Designing a nanobody against a plasmid stabilization protein

This site mixes oily side chains with acidic and basic ones across helices and a strand, so a binder has to cover nonpolar surface without stranding charges away from water. The target is a plasmid stabilization system protein from Acidicapsa dinghuensis, possibly just one domain of it.

Target sequence: MRIRWLRQALRTLDEEATYIAADDKTAARLVVGRILEAVERLSEQPGAGRPGRVPGTRELVVRNTRYILPYRVRGDTIEILRVFHASRRPPKRW

Starting nanobody: EVQLVESGGGVVQPGGSLRLSCVASRIIVGERLMAWYRQTPGNQRDWLATILVSGFTIYADSVKGRFTVSRDNAKNTVYLQMNSLRPEDTALYYCRDITDNYWGQGTLVTVSS

Predicted structure:
Amino acid sequence: MRIRWLRQALRTLDEEATYIAADDKTAARLVVGRILEAVERLSEQPGAGRPGRVPGTRELVVRNTRYILPYRVRGDTIEILRVFHASRRPPKRW
Amino acid sequence: EVQLVESGGGVVQPGGSLRLSCVASRIIVGERLMAWYRQTPGNQRDWLATILVSGFTIYADSVKGRFTVSRDNAKNTVYLQMNSLRPEDTALYYCRDITDNYWGQGTLVTVSS
């Protein structure tokens, strides 16, 4: 299936990478790598995530990180909505 | 239509260097997740490196320390600087816009022993 990173997802990826890198650039690279790898696996297995807390979405837990990827499937496209820290409360809408 | 055109491939001796270029049209590389992959016959494409919108870079363990991804936004071009090349680096090298999953045609790199 086709992947599309929404602009908000790109922005949150960069924000989290920058935040981590301020203290530990190696940790930032590892976390970003795990997130990108998780999205690649999702393109092969669109149903790998769980039903999302926001209606109409799904959530993929990025293993060995504190991040989830809220996403939705639209036709043949998987839309990545955010890179979201699991400790935060999800909004009503992404 | 988005086009990604790789160039700079060629034949090089082990230990040599090459710089690959990926010129983009109809997208702005500075606003995209841009990456390099390579493929040998009969295998899947292997991820090598990604550059984030901020300029943050990450690398596969197999090329870390030898390869460097960069970009020049004024030329709308992504680069892969490849140093200390080995025969196992022989492959077809692809540029990819991960954001919307566009691929280039590839440029062939041959490291002759």

Every structure and outcome here comes from computer prediction, with nothing measured at the bench. Edits are made to the binder, and each design is compared with the parent sequence, the best so far. Numbering is sequential, following no antibody scheme.

Q: What happens with leucine in place of Arg96 and lysine in place of Thr99, both in CDR3?

A: The modelled interface deteriorates sharply. Lys99 keeps the backbone hydrogen bond to target Trp5, but leucine cannot reproduce Arg96's salt bridge to target Glu40. Binder Asp100 also loses its bridge to target Arg4. The missing charge pairs may explain the drop.

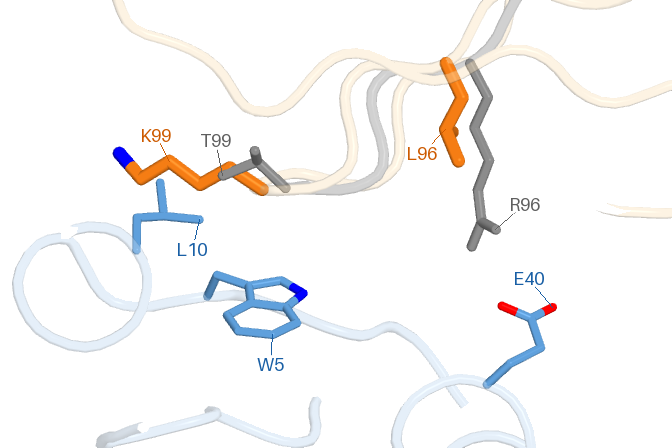
Leucine in place of Arg96 and lysine in place of Thr99 (old side chains gray, new orange), with target Trp5, Leu10 and Glu40 in blue. In every panel, a dashed line is a polar contact in that particular model; some don't hold up in repeat predictions, and the text doesn't count them.

Q: What about methionine in place of Leu33 in CDR1 and glutamate in place of Phe56 in CDR2?

A: This scores far below the parent sequence, with no reliable placement. Leu33 had rested on target Trp5, Leu10 and Leu13, and Phe56 on target Ala17, Ala28, Arg29 and Val32. Glutamate probably suits that largely nonpolar patch poorly, though either edit could be responsible.

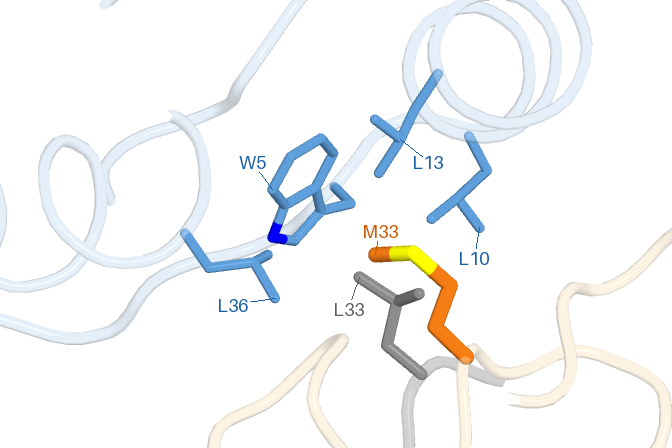
Methionine in place of Leu33, by target Trp5, Leu10, Leu13 and Leu36.

Q: How does valine in place of Leu33 fare alone?

A: The modelled interface deteriorates. Valine only grazes target Leu10 and Leu13, and CDR3 loses its links to target Trp5 and Arg4. One carbon shorter than leucine, it seems too small here.

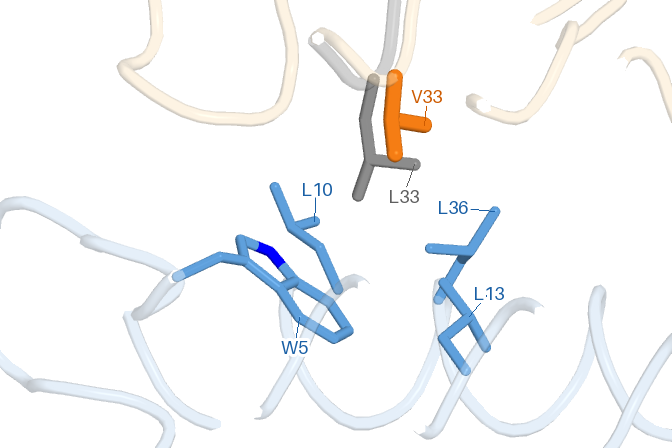
Valine in place of Leu33, by target Trp5, Leu10 and Leu13.

Q: What comes of tyrosine in place of Gly55 in CDR2 and leucine in place of Ile98 in CDR3?

A: The design scores above the parent sequence and replaces it. The contacts do not say why: position 55 makes no stable contact before or after, position 98 merely brushes target Trp5, and polar links to target Arg29 and Arg4 disappear.

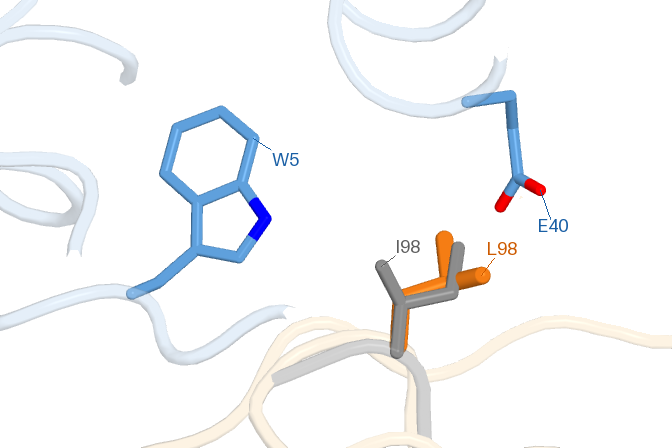
Leucine in place of Ile98, with target Trp5 and Glu40.

Q: And isoleucine in place of Leu33, with arginine in place of Ser54 in CDR2?

A: The modelled interface deteriorates. Ile33 keeps target Trp5 and Leu10 but misses Leu13. Arg54 retains the backbone hydrogen bond to target Asp14, yet loses serine's side-chain bond and forms no salt bridge. Either loss could matter.

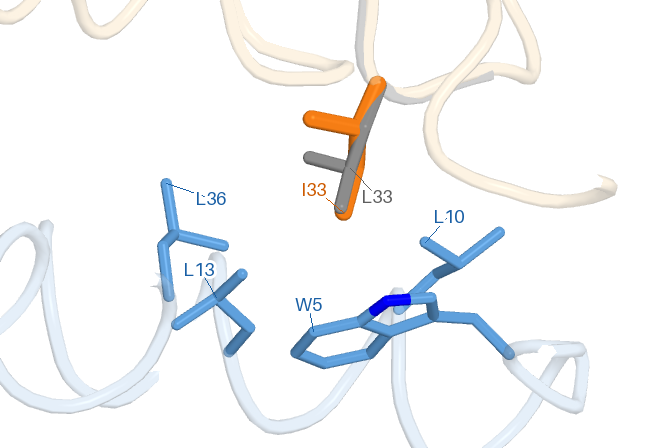
Isoleucine in place of Leu33, by target Trp5, Leu10 and Leu13.

Q: What follows from tryptophan in place of Leu33 and histidine in place of Leu52 in CDR2?

A: The design falls far below the parent sequence, and its position becomes uncertain. Leu52 had nestled against target Leu13, Asp14 and Val32. Both new rings may fit badly where leucines sat.

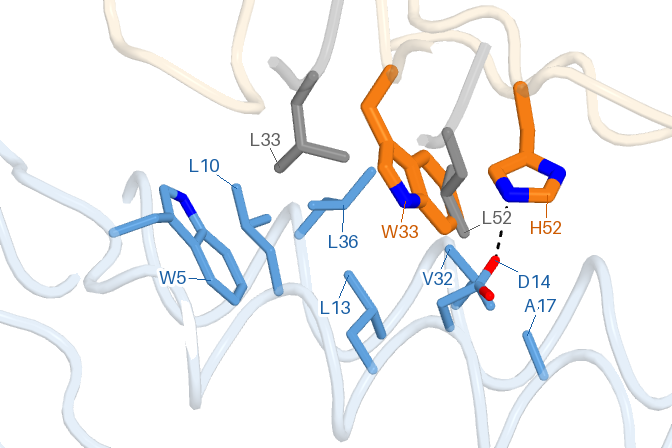
Tryptophan in place of Leu33 and histidine in place of Leu52, around target Leu10, Leu13 and Val32.

Q: What does tyrosine in place of Ile58, in CDR2, do?

A: The modelled interface deteriorates greatly. Tyrosine keeps isoleucine's contacts with target Arg29 and Val32 and adds Ala28, but binder Leu52, Ser54 and Phe56 lose packing against target Leu13, Asp14 and Ala17, respectively. The larger ring may lever CDR2 away from that helix.

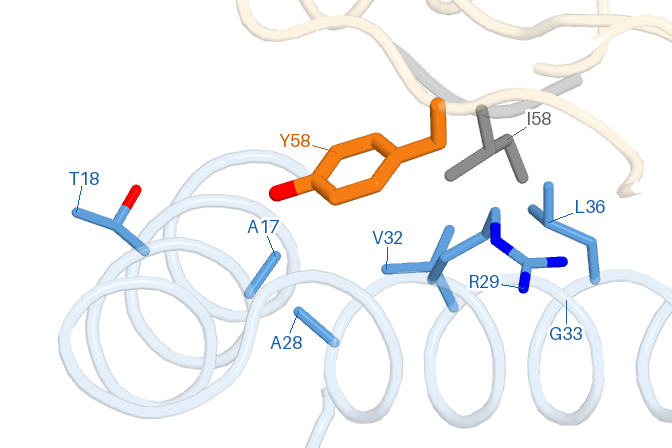
Tyrosine in place of Ile58, by target Ala28, Arg29 and Val32.

Q: How about histidine in place of Leu52 and threonine in place of Val53?

A: It scores far below the parent sequence, with no dependable binding arrangement. Val53 had only skimmed target Asp14, so putting polar histidine against target Leu13 and Val32 is the likelier cause.

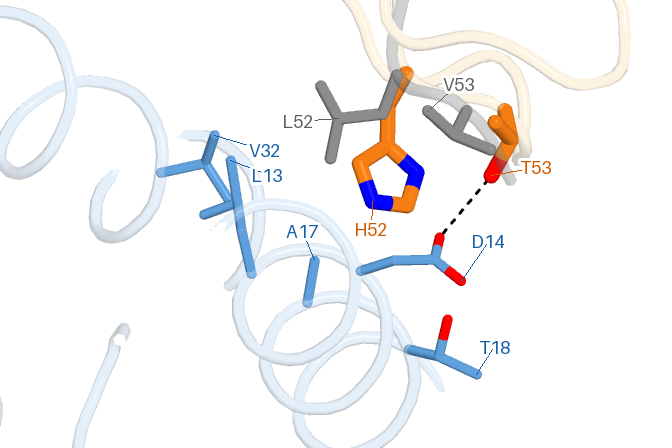
Histidine in place of Leu52 and threonine in place of Val53, near target Leu13, Asp14 and Val32.

Q: And glutamate in place of Leu52 alone?

A: A steep deterioration follows, and the model cannot place the binder with confidence. Glutamate would bring negative charge into a greasy spot beside target Asp14, presumably repelling it.

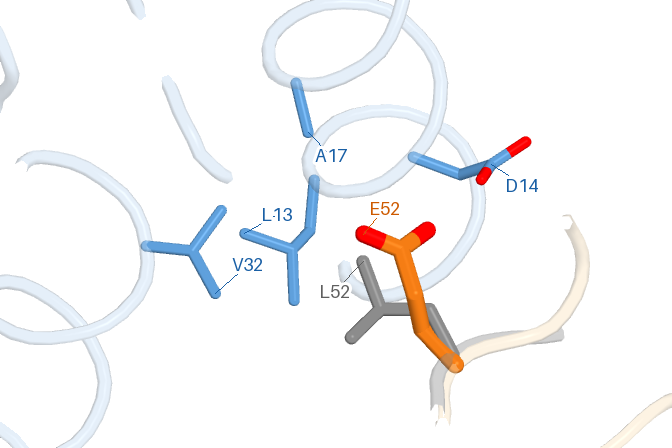
Glutamate in place of Leu52, by target Leu13, Asp14 and Val32.

Q: What about isoleucine in place of Leu33 with tryptophan in place of Asn101 in CDR3?

A: The modelled interface improves, making this the parent sequence. Asn101 had no lasting contact, whereas tryptophan's broad ring covers target Arg2, Ile3, Val39, Glu40 and Ser43. Ile33 preserves leucine's contacts, and binder Asp100 regains its bridge to target Arg4. The added coverage is a plausible cause, but neither edit is tested alone.

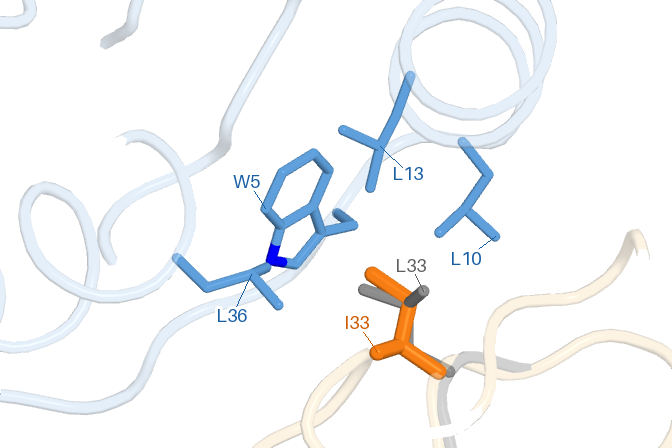
Isoleucine in place of Leu33, with target Trp5, Leu10, Leu13 and Leu36.

Q: What happens with alanine in place of Phe56 and serine in place of Arg96?

A: The design scores far below the parent sequence and has no trustworthy placement. These small side chains can supply neither the ring against target Ala17 and Val32 nor the charge facing target Glu40. Their separate costs are unknown.

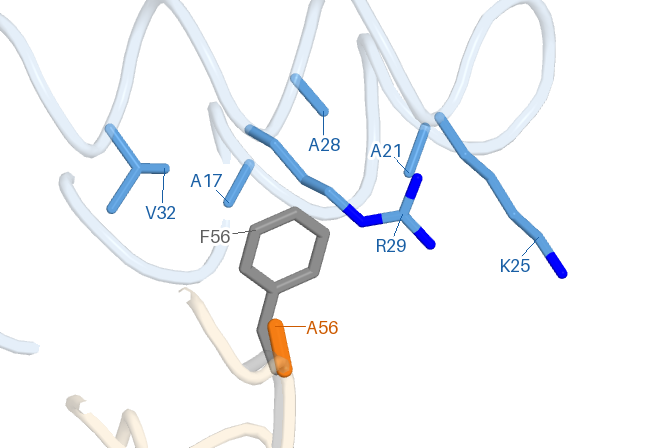
Alanine in place of Phe56, laid onto the parent's pose, by target Ala17, Ala28, Arg29 and Val32.

Q: How does arginine in place of Leu52 fare?

A: The modelled interface deteriorates severely. Arginine forms a salt bridge with target Asp14, but leucine's packing vanishes, as does binder Ser54's hold on that aspartate. The charge pair apparently cannot repay those losses.

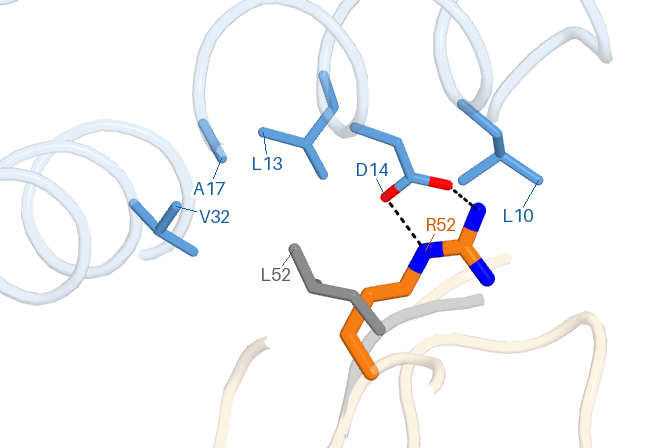
Arginine in place of Leu52, by target Leu13, Asp14 and Val32.

Q: What comes of tyrosine in place of Leu52 and tryptophan in place of Asp100 in CDR3?

A: This lands far below the parent sequence, and the binder shifts. Tyr52 meets target Asp14 and Ala17, leaving Leu13 and Val32. Trp100 loses aspartate's links to target Arg2 and Arg4, while binder Ile33 slips off target Trp5 and Leu10. Added bulk or lost charge could be responsible.

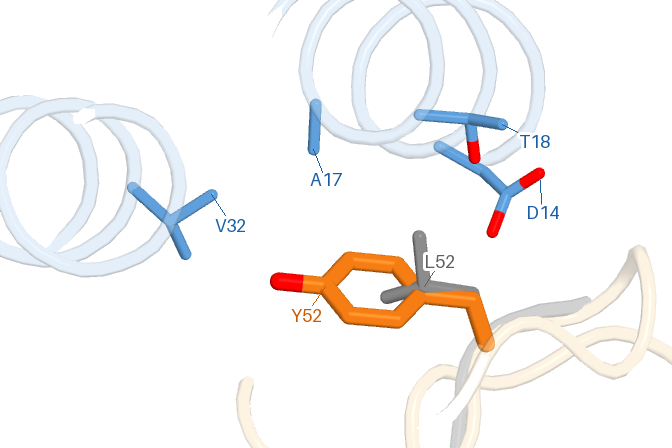
Tyrosine in place of Leu52, with the parent laid onto the new pose, near target Asp14, Ala17 and Val32.

Q: And alanine in place of Val53 with asparagine in place of Thr99?

A: The modelled interface deteriorates markedly. Ala53, like valine, hardly reaches target Asp14. Asn99 rests on target Trp5 and Leu10 but lacks threonine's backbone hydrogen bond to Trp5. Binder Leu52 and Ser54 lose contacts too, suggesting that both loops loosen.

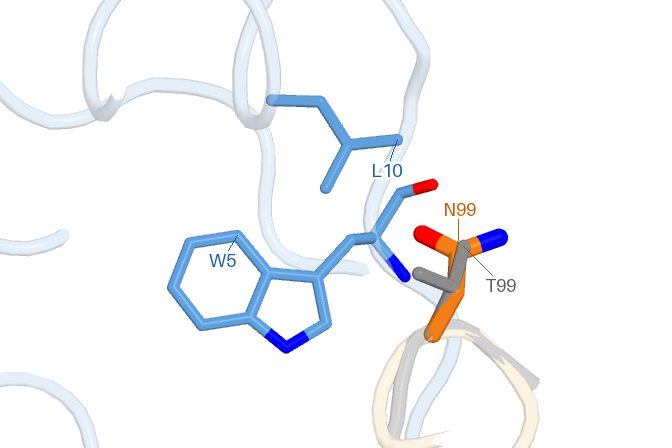
Asparagine in place of Thr99, by target Trp5 and Leu10.

Q: What does histidine in place of Arg32, in CDR1, do?

A: It scores above the parent sequence and is carried forward. Neither side chain holds a steady contact with the target, so the contacts leave this gain unexplained.

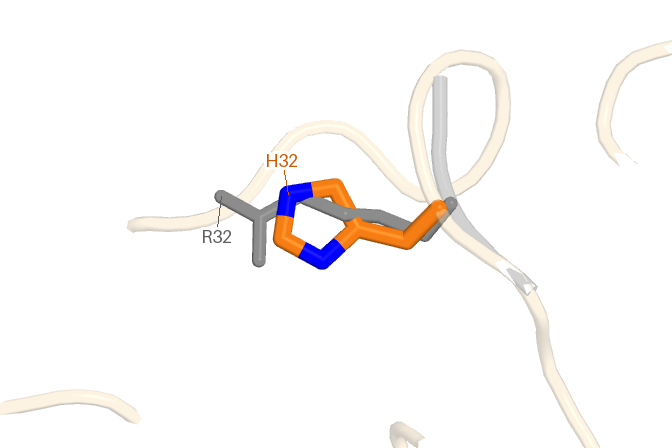
Histidine in place of Arg32, with no target residue close enough to draw.

Q: What about methionine in place of Thr50 and glutamate in place of Ile58, both in CDR2?

A: The modelled interface deteriorates heavily. Position 50 trades target Leu36 for Val32. Glu58 leaves Val32 and lies against target Arg29 without forming a salt bridge. Disrupted nonpolar packing is a likely reason.

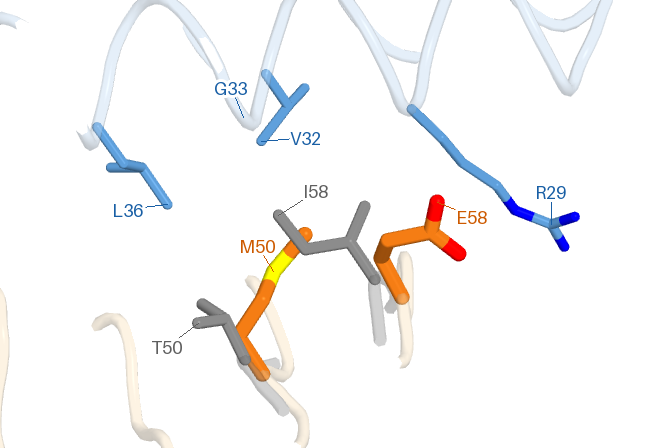
Methionine in place of Thr50 and glutamate in place of Ile58, by target Arg29, Val32 and Leu36.

Q: How do methionine in place of Leu52 and threonine in place of Val53 fare?

A: Together they score below the parent sequence. Methionine keeps leucine's partners, and Thr53 gains a hydrogen bond to target Asp14. However, binder Ser54 loses its backbone bond to Asp14 and Phe56 leaves target Ala17, hinting at a less snug loop.

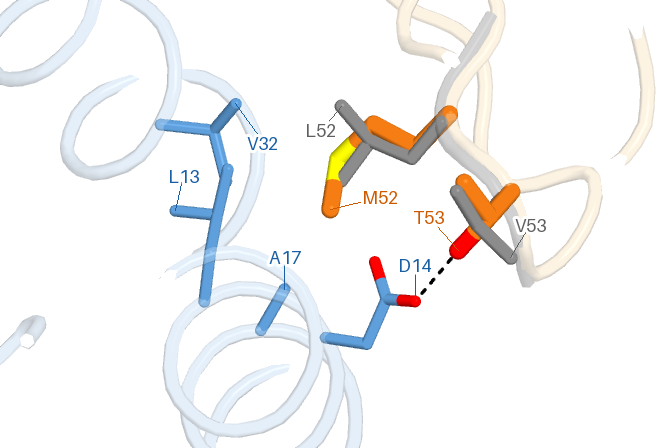
Methionine in place of Leu52 and threonine in place of Val53, near target Leu13, Asp14 and Val32.

The best design overall carries His32, Ile33, Tyr55, Leu98 and Trp101. It scores far above the starting nanobody, with a confidently predicted interface.

Final sequence: EVQLVESGGGVVQPGGSLRLSCVASRIIVGEHIMAWYRQTPGNQRDWLATILVSYFTIYADSVKGRFTVSRDNAKNTVYLQMNSLRPEDTALYYCRDLTDWYWGQGTLVTVSS

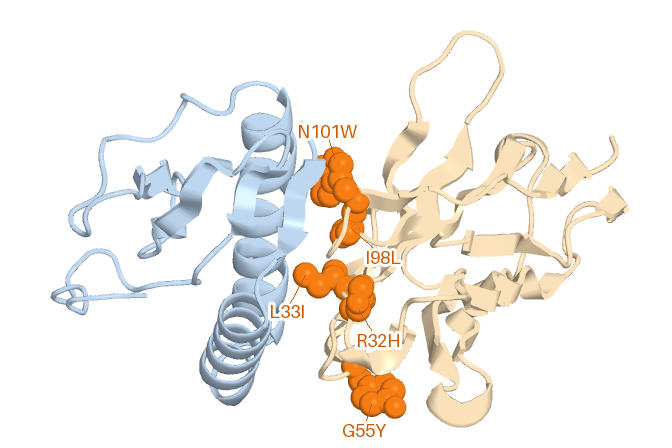
The final complex, with the target pale blue, the binder pale orange and the side chains that differ from the start as orange spheres.

The predictions favor a closely fitted nonpolar center: leucine or isoleucine at binder position 33 against target Trp5, Leu10 and Leu13, and leucine at 52 against target Leu13 and Val32. Binder Thr50, Phe56 and Ile58 extend that coverage, and Trp101 adds a broad ring over target Ile3 and Val39.

Polar partners surround this center in the best model. Binder Ser54 hydrogen-bonds to target Asp14, Thr99 pairs with target Trp5 through its backbone, and Tyr102 hydrogen-bonds to target Arg2. Binder Glu31, Arg96 and Asp100 form salt bridges with target Arg7, Glu40 and Arg4, respectively.

The clearest things to avoid, by these predictions, are either charge at 52, shortening 33 to valine and enlarging 58 to tyrosine. Paired edits also caution against rings at 52 and against giving up Phe56, Arg96 or Asp100. A new contact is favored only if the surrounding fit survives it.